# Design review of a minibinder against a bacterial carboxymuconolactone decarboxylase-like domain-containing protein

Target sequence: MDEKTKLLVCLGAATAANCIPCFEFYYGKAQAAGVASEDIQEVAEISYQIKNNVNMLMKNSIRNFTGQEGDACPLPSDKCNPKCGS

Starting binder sequence: SSSAELKKMIKNFEKSIKSAEKILKLLKEILKEEPDDPIIKFFVKEFEDLIKANKKALAILKAMLAAS

Backbone model:
């Protein structure tokens, strides 16, 4: 496996594991190897989405059981209108 | 509709599981090169657990769709 691919895989894995020291270590190596920041952002985003999928399903389940809709809006309350989640 | 929302969630989970399985395969290839690396072992375990959790959630979503 080539060096850039290994570093991208490790950066994604560090993201999914919530290991900031791991990410910083591999990020430094990736920069030295000429890995594009766009590729790092893409792998990190994919890994973050995988990590968050089950959390998002749990949030939806809580809303369904409690009858609360629109609680998934992360914005300040003045930007989280009741229509935000309908 | 809620059925359309369930279908969208199912497709998102299927795509994420596919991506996670590809990443896990690559992590296991790295581990073959460095079989005693504790960080790579940790990453493999994390992805195995993530895939298992995502597959369980996908099964629930498919059951909800079938019942809708």
């Amino acid at each position: 496996m080539d060096e850039k691919t290994k570093l991208l895989v490790c950066l994604g894995a560090a993201t999914a594991a919530n290991c900031i020291p791991c990410f910083e270590f591999y990020y430094g190596k990736a920069q030295a190897a000429g890995v594009a920041s766009e590729d790092i952002q893409e792998v990190a985003e994919i890994s973050y989405q995988i990590k968050n999928n089950v959390n998002m399903l749990m949030k939806n389940s809580i809303r369904n059981f409690t009858g609360q809709e629109g609680d998934a809006c992360p914005l300040p309350s003045d930007k989280c209108n009741p229509k935000c989640g309908s | 509709s809620s059925s359309a929302e369930l279908k969208k969630m199912i497709k998102n989970f299927e795509k994420s599981i596919k991506s996670a399985e590809k990443i896990l395969k690559l992590l296991k290839e790295i581990l073959k090169e460095e079989p005693d690396d504790p960080i790579i072992k940790f990453f493999v375990k994390e992805f195995e657990d993530l895939i298992k959790a995502n597959k369980k959630a996908l099964a629930i979503l498919k059951a909800m769709l079938a019942a809708s």

The site is mostly helical, and the 68-residue binder lays two helices across it. One part runs from target M1 and K6 over V9, A13 and A17 to Y26, and the other includes target I50, K51, N53 and L57. All structures and outcomes here are computed predictions, not measurements.

1. The first design carries L27F/E33P/F43L. Binder L27 rests on target V9 and A13, E33 forms a salt bridge with target K6, and F43 covers target C10, A13, A14, A17, C22 and Y26. Versus the starting binder, this design is predicted to bind far worse. It cannot be placed reliably, so its contacts are unknown. A ring may be too bulky at 27, and proline cannot keep the salt bridge, but the effects are not separable.

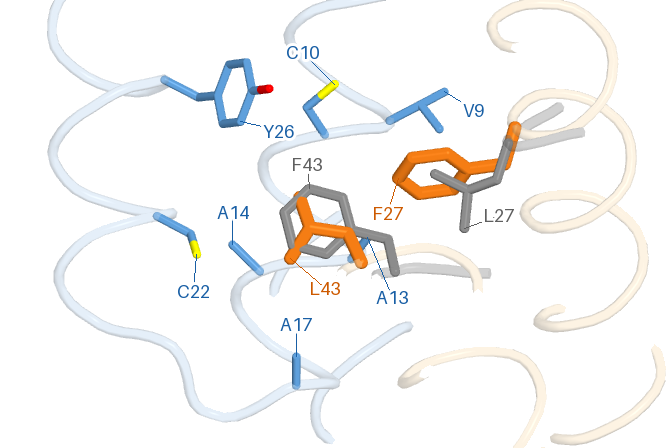
F43L and L27F near target V9, A13 and Y26, with old side chains gray, new ones orange and target residues blue. In every panel, a dashed line is a polar contact in that particular model; the text counts only contacts that most of the models share.

2. L50Q/L61P replaces two leucines, the first against target I50 and K51, the second against target L57. Carrying these changes, the binder is expected to attach much less firmly. Q50 hydrogen-bonds to the backbone of target A16, and P61 still meets target L57. The new bond probably cannot repay the lost hydrophobic packing, and proline may distort the second helix.

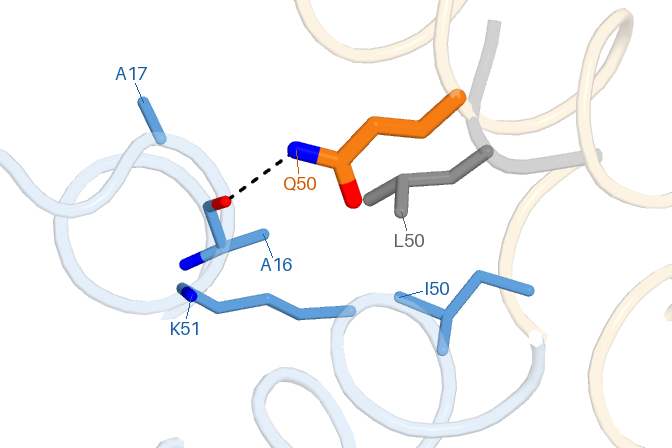
L50Q beside target A16, A17, I50 and K51.

3. In N12S/L27Y/N54H, the original N12 grazes target N53, L27 sits on target V9 and A13, and N54 hydrogen-bonds to target N53. Predicted binding deteriorates sharply, and no dependable arrangement emerges. Both designs with a ring at 27 behave this way, suggesting limited room, though replacing the amide at 54 could matter as much.

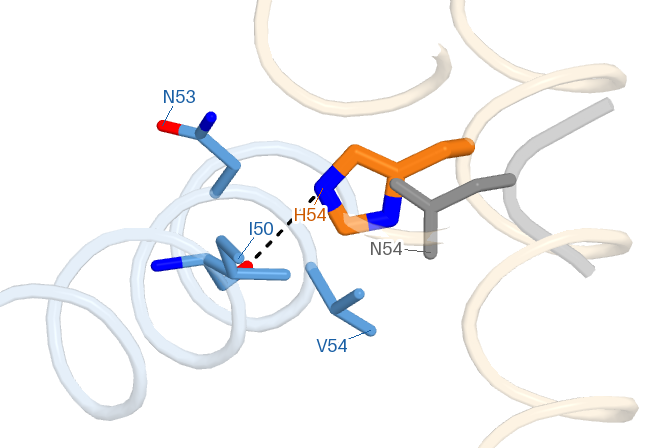
N54H with target I50, N53 and V54.

4. A20V/I40A enlarges a residue lying against target I50 and trims one that skims target C10 and Y26. Versus the running best, still the starting binder, it binds worse in the prediction. V20 keeps target I50, which binder N54 now also reaches. These contacts do not explain the decline, although valine's weaker preference for helices might contribute.

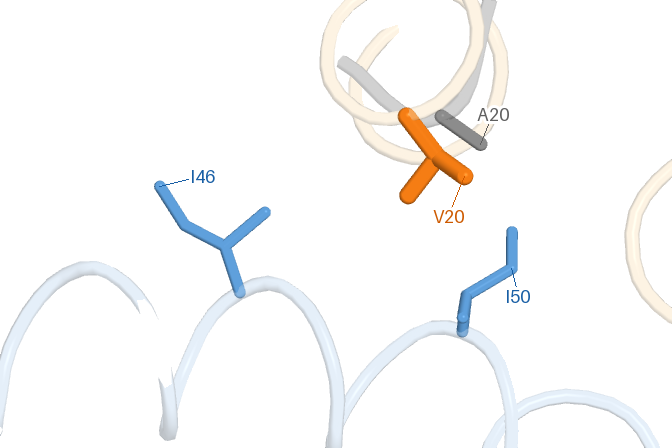
A20V facing target I46 and I50.

5. L26A/D37N alters a leucine that contacts target M1 and V9 and a loop aspartate with no lasting partner. With this pair, the binder is predicted to attach more firmly, and it becomes the running best. A26 retains only target V9, while N37 brushes target Y26. Less bulk or a neutral loop may let the helices settle better, but neither change is tested alone.

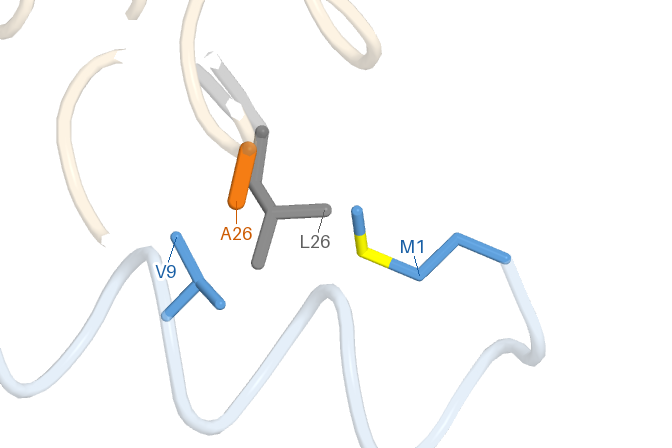
L26A next to target M1 and V9.

6. L50D/A57I changes the leucine against target I50 and K51 and an alanine at the edge of target L57. Modelled binding deteriorates. D50 forms a salt bridge with target K51, and I57 finds no consistent partner. Binder F13 loses target N53, and binder A20 loses target I50. A charge pair seems a poor substitute for leucine's packing, perhaps because partly burying a carboxylate is costly.

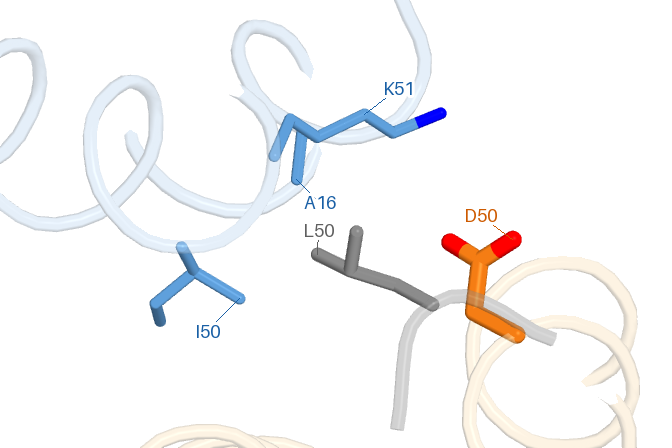
L50D among target A16, I50 and K51.

7. Before I39M/A57G, binder I39 lies against target C22, F25 and Y26, and A57 grazes target L57. The design is predicted to bind better than the running best and replaces it. Both positions keep their partners. Binder M9 gains target M56, S16 gains target I50, and N54 hydrogen-bonds to that residue's backbone, while F42 leaves target C19 and C22. Flexible methionine, small glycine or both may allow a more favorable seating.

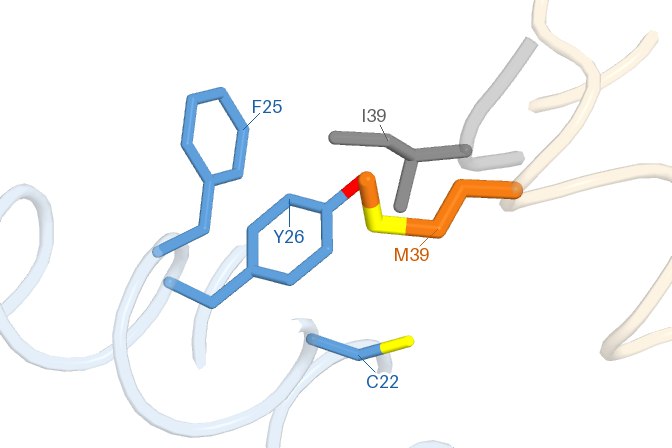
I39M against target C22, F25 and Y26.

8. S19M/I30D/E46W affects a serine just reaching target I46 and I50, an isoleucine covering target M1, K6 and V9, and a glutamate on target A17. The resulting binder is expected to hold far less firmly, and its placement is too uncertain to read contacts. Charge in the largely hydrophobic seat of I30 is a plausible cause, as is crowding by tryptophan.

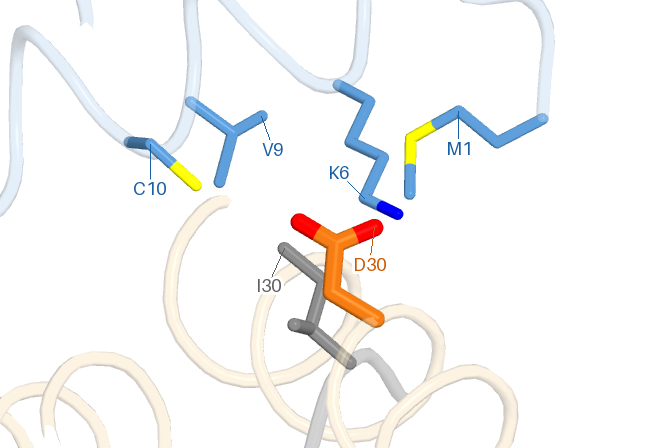
I30D with target M1, K6, V9 and C10.

9. F13Y/E46D modifies the ring on target N53 and L57 and shortens the acid on target A17. Computed binding remains comparable, so the running best stands. Y13 and D46 hydrogen-bond to the backbones of target N53 and A17, respectively, and binder S19 and I23 gain target I46. Y13 lacks the contact with target L57, however, and contacts with target M56, F25 and C10 lapse elsewhere. Gains and losses appear to cancel.

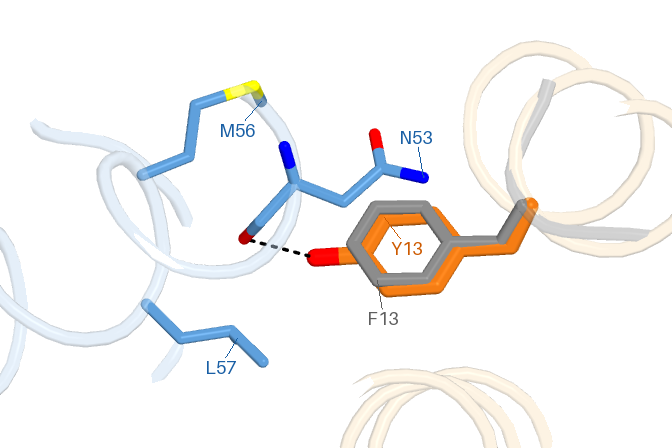
F13Y beside target N53, M56 and L57.

10. L50A/N54S shortens two side chains. Binder L50 now contacts target A16, I50 and K51, and N54 hydrogen-bonds to target N53 and the backbone of target I50. Versus the running best, the design is predicted to bind far worse. Both replacements make only glancing contact, and the hydrogen bonds disappear. They are probably too short to span the gap.

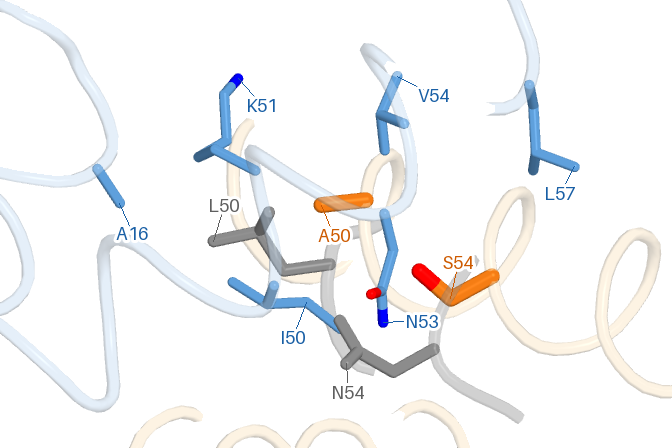
N54S and L50A opposite target A16, I50, K51 and N53.

11. S19G/M39I/A53K changes a serine skimming target I46 and I50, the methionine on target C22, F25 and Y26, and an alanine brushing target V54 and L57. Carrying these, the binder is expected to attach less firmly. G19 loses contact, I39 misses target C22, and K53 meets target V54. Binder F42 gains target C19, but S16 and L50 both release target I50, which may account for the decline.

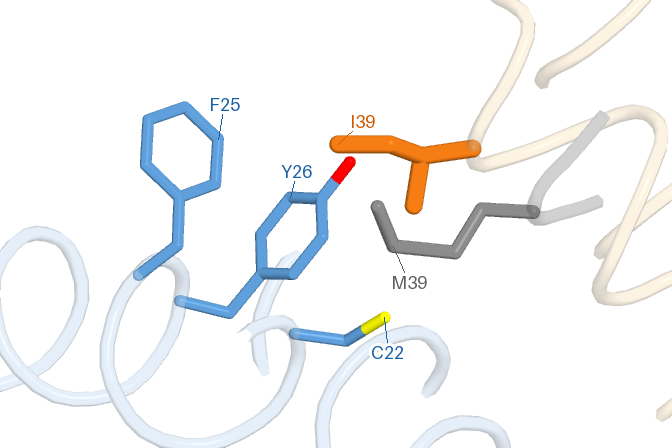
M39I near target C22, F25 and Y26.

12. In N12H/F13Y/I30M, the original N12 lightly meets target N53, F13 covers target N53 and L57, and I30 contacts target M1, K6 and V9. Predicted binding stays about level, and the changes are not kept. H12 reaches target Q49, both H12 and Y13 hydrogen-bond to target N53, and M30 adds target C10. Other contacts are traded, with target I46 gained and target M56 and F25 lost, apparently for no net benefit.

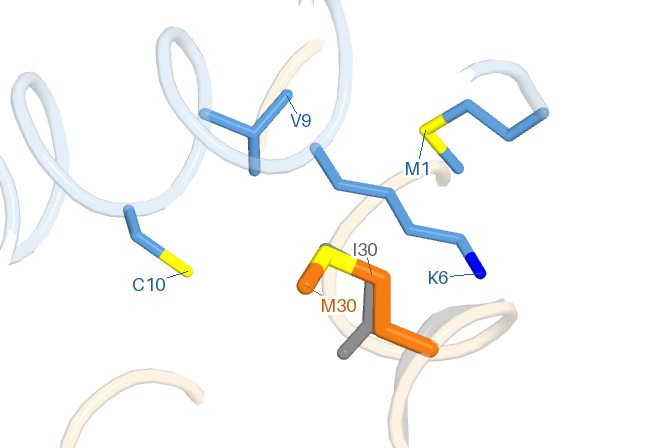
I30M among target M1, K6, V9 and C10.

13. A20P/E33Q replaces the alanine on target I50 and the glutamate paired with target K6. Against the running best, it binds far worse in the prediction. P20 contacts target I46 and I50, but Q33 has no stable partner and binder S16 slips off target I50. Proline likely disturbs the first helix, and neutral glutamine cannot form the salt bridge. Either could dominate.

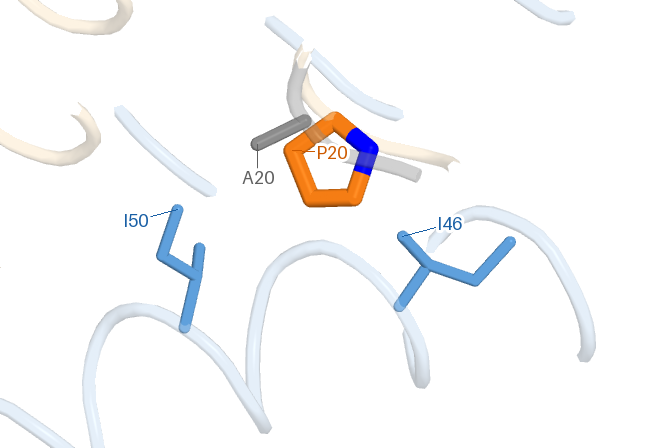
A20P facing target I46 and I50.

14. S16N/F47Y alters a serine that touches target I50 and hydrogen-bonds to target N53, and a ring on target A13 and A16. With both changes, the binder is predicted to attach less firmly. The old contacts persist, Y47 hydrogen-bonds to target S47, and binder N12 bonds to target N53. The contacts leave the loss unexplained, though burying extra polar groups may carry a cost.

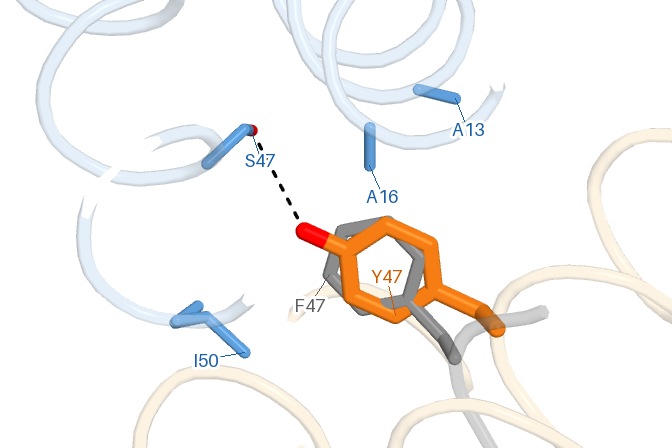
F47Y with target A13, A16, S47 and I50.

15. N12L/N54F replaces an asparagine grazing target N53 and another hydrogen-bonded to target I50 and N53. Modelled binding deteriorates greatly. L12 rests on target N53, and F54 lies against target I50, N53 and V54 without the hydrogen bonds. Binder S16 and A20 lose target I50, and M9 loses target M56, suggesting that the ring also pushes the first helix away.

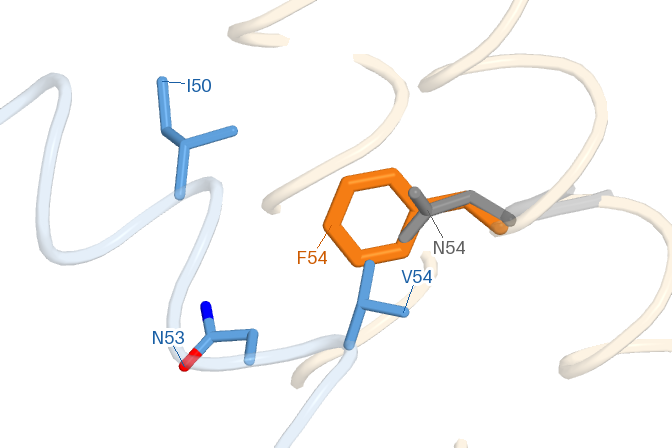
N54F near target I50, N53 and V54, with the old binder laid onto the new pose.

16. F13W/F43L changes one phenylalanine on target N53 and L57 and another spanning target C10, A13, A14, C22 and Y26. The design is predicted to bind about as well as the running best, which stays. W13 adds target M56 and a hydrogen bond to target N53, while L43 keeps only target A13. Binder S16 switches its hydrogen bond to target Q49. Tryptophan may offset the loss at 43, or that ring may matter less than its reach suggests.

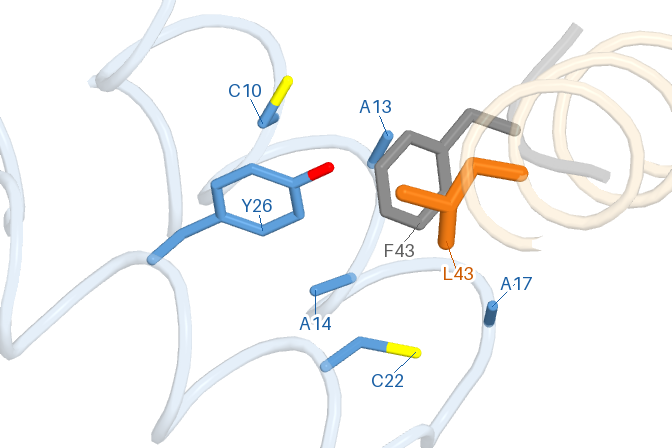
F43L among target C10, A13, A14, A17, C22 and Y26.

17. Before S19D/E21K/A53T, binder S19 skims target I46 and I50, E21 has no regular partner, and A53 brushes target V54 and L57. Carrying these changes, the binder is expected to attach more firmly, and it becomes the running best. D19 settles against target I46 and T53 against target V54, while K21 stays off the interface. Modestly larger side chains may fill gaps at the rim, but no single change can be credited.

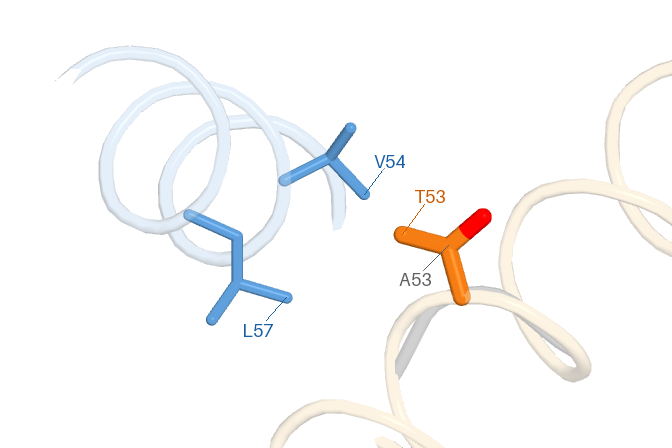
A53T beside target V54 and L57.

The best design overall is design 17, which combines L26A/D37N, I39M/A57G and S19D/E21K/A53T and is predicted to bind far better than the start.

Final binder sequence: SSSAELKKMIKNFEKSIKDAKKILKALKEILKEEPDNPMIKFFVKEFEDLIKTNKKGLAILKAMLAAS

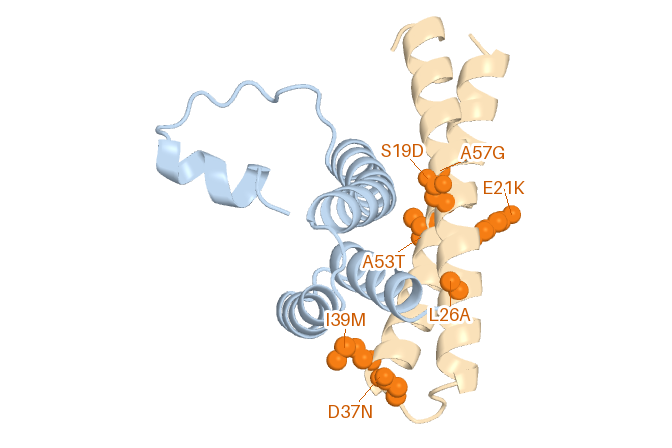
The whole final complex, with the target pale blue, the binder pale orange and side chains that differ from the start as orange spheres.

The predictions favor a hydrophobic face held by a few well-placed polar groups, although every preference is inferred from grouped changes. Around target V9, A13 and Y26, they favor aliphatic side chains at binder 27 and 30, alanine at 26, methionine at 39 and phenylalanine at 47, with glutamate at 33 to pair with target K6. Around target I50 and N53, they favor small residues at binder 16 and 20, leucine at 50 and a hydrogen-bonding asparagine at 54, flanked by aspartate at 19 and threonine at 53. Binder position 13 accepts each aromatic residue tried, and the broadly contacting F43 can become leucine, at least alongside W13.

The predictions disfavor prolines in the helices, rings at binder 27, charge at 30, small or polar residues at 50, and each tested replacement of N54. Added hydrogen bonds do not reliably improve predicted binding, so preserving the packing around target I50 comes first.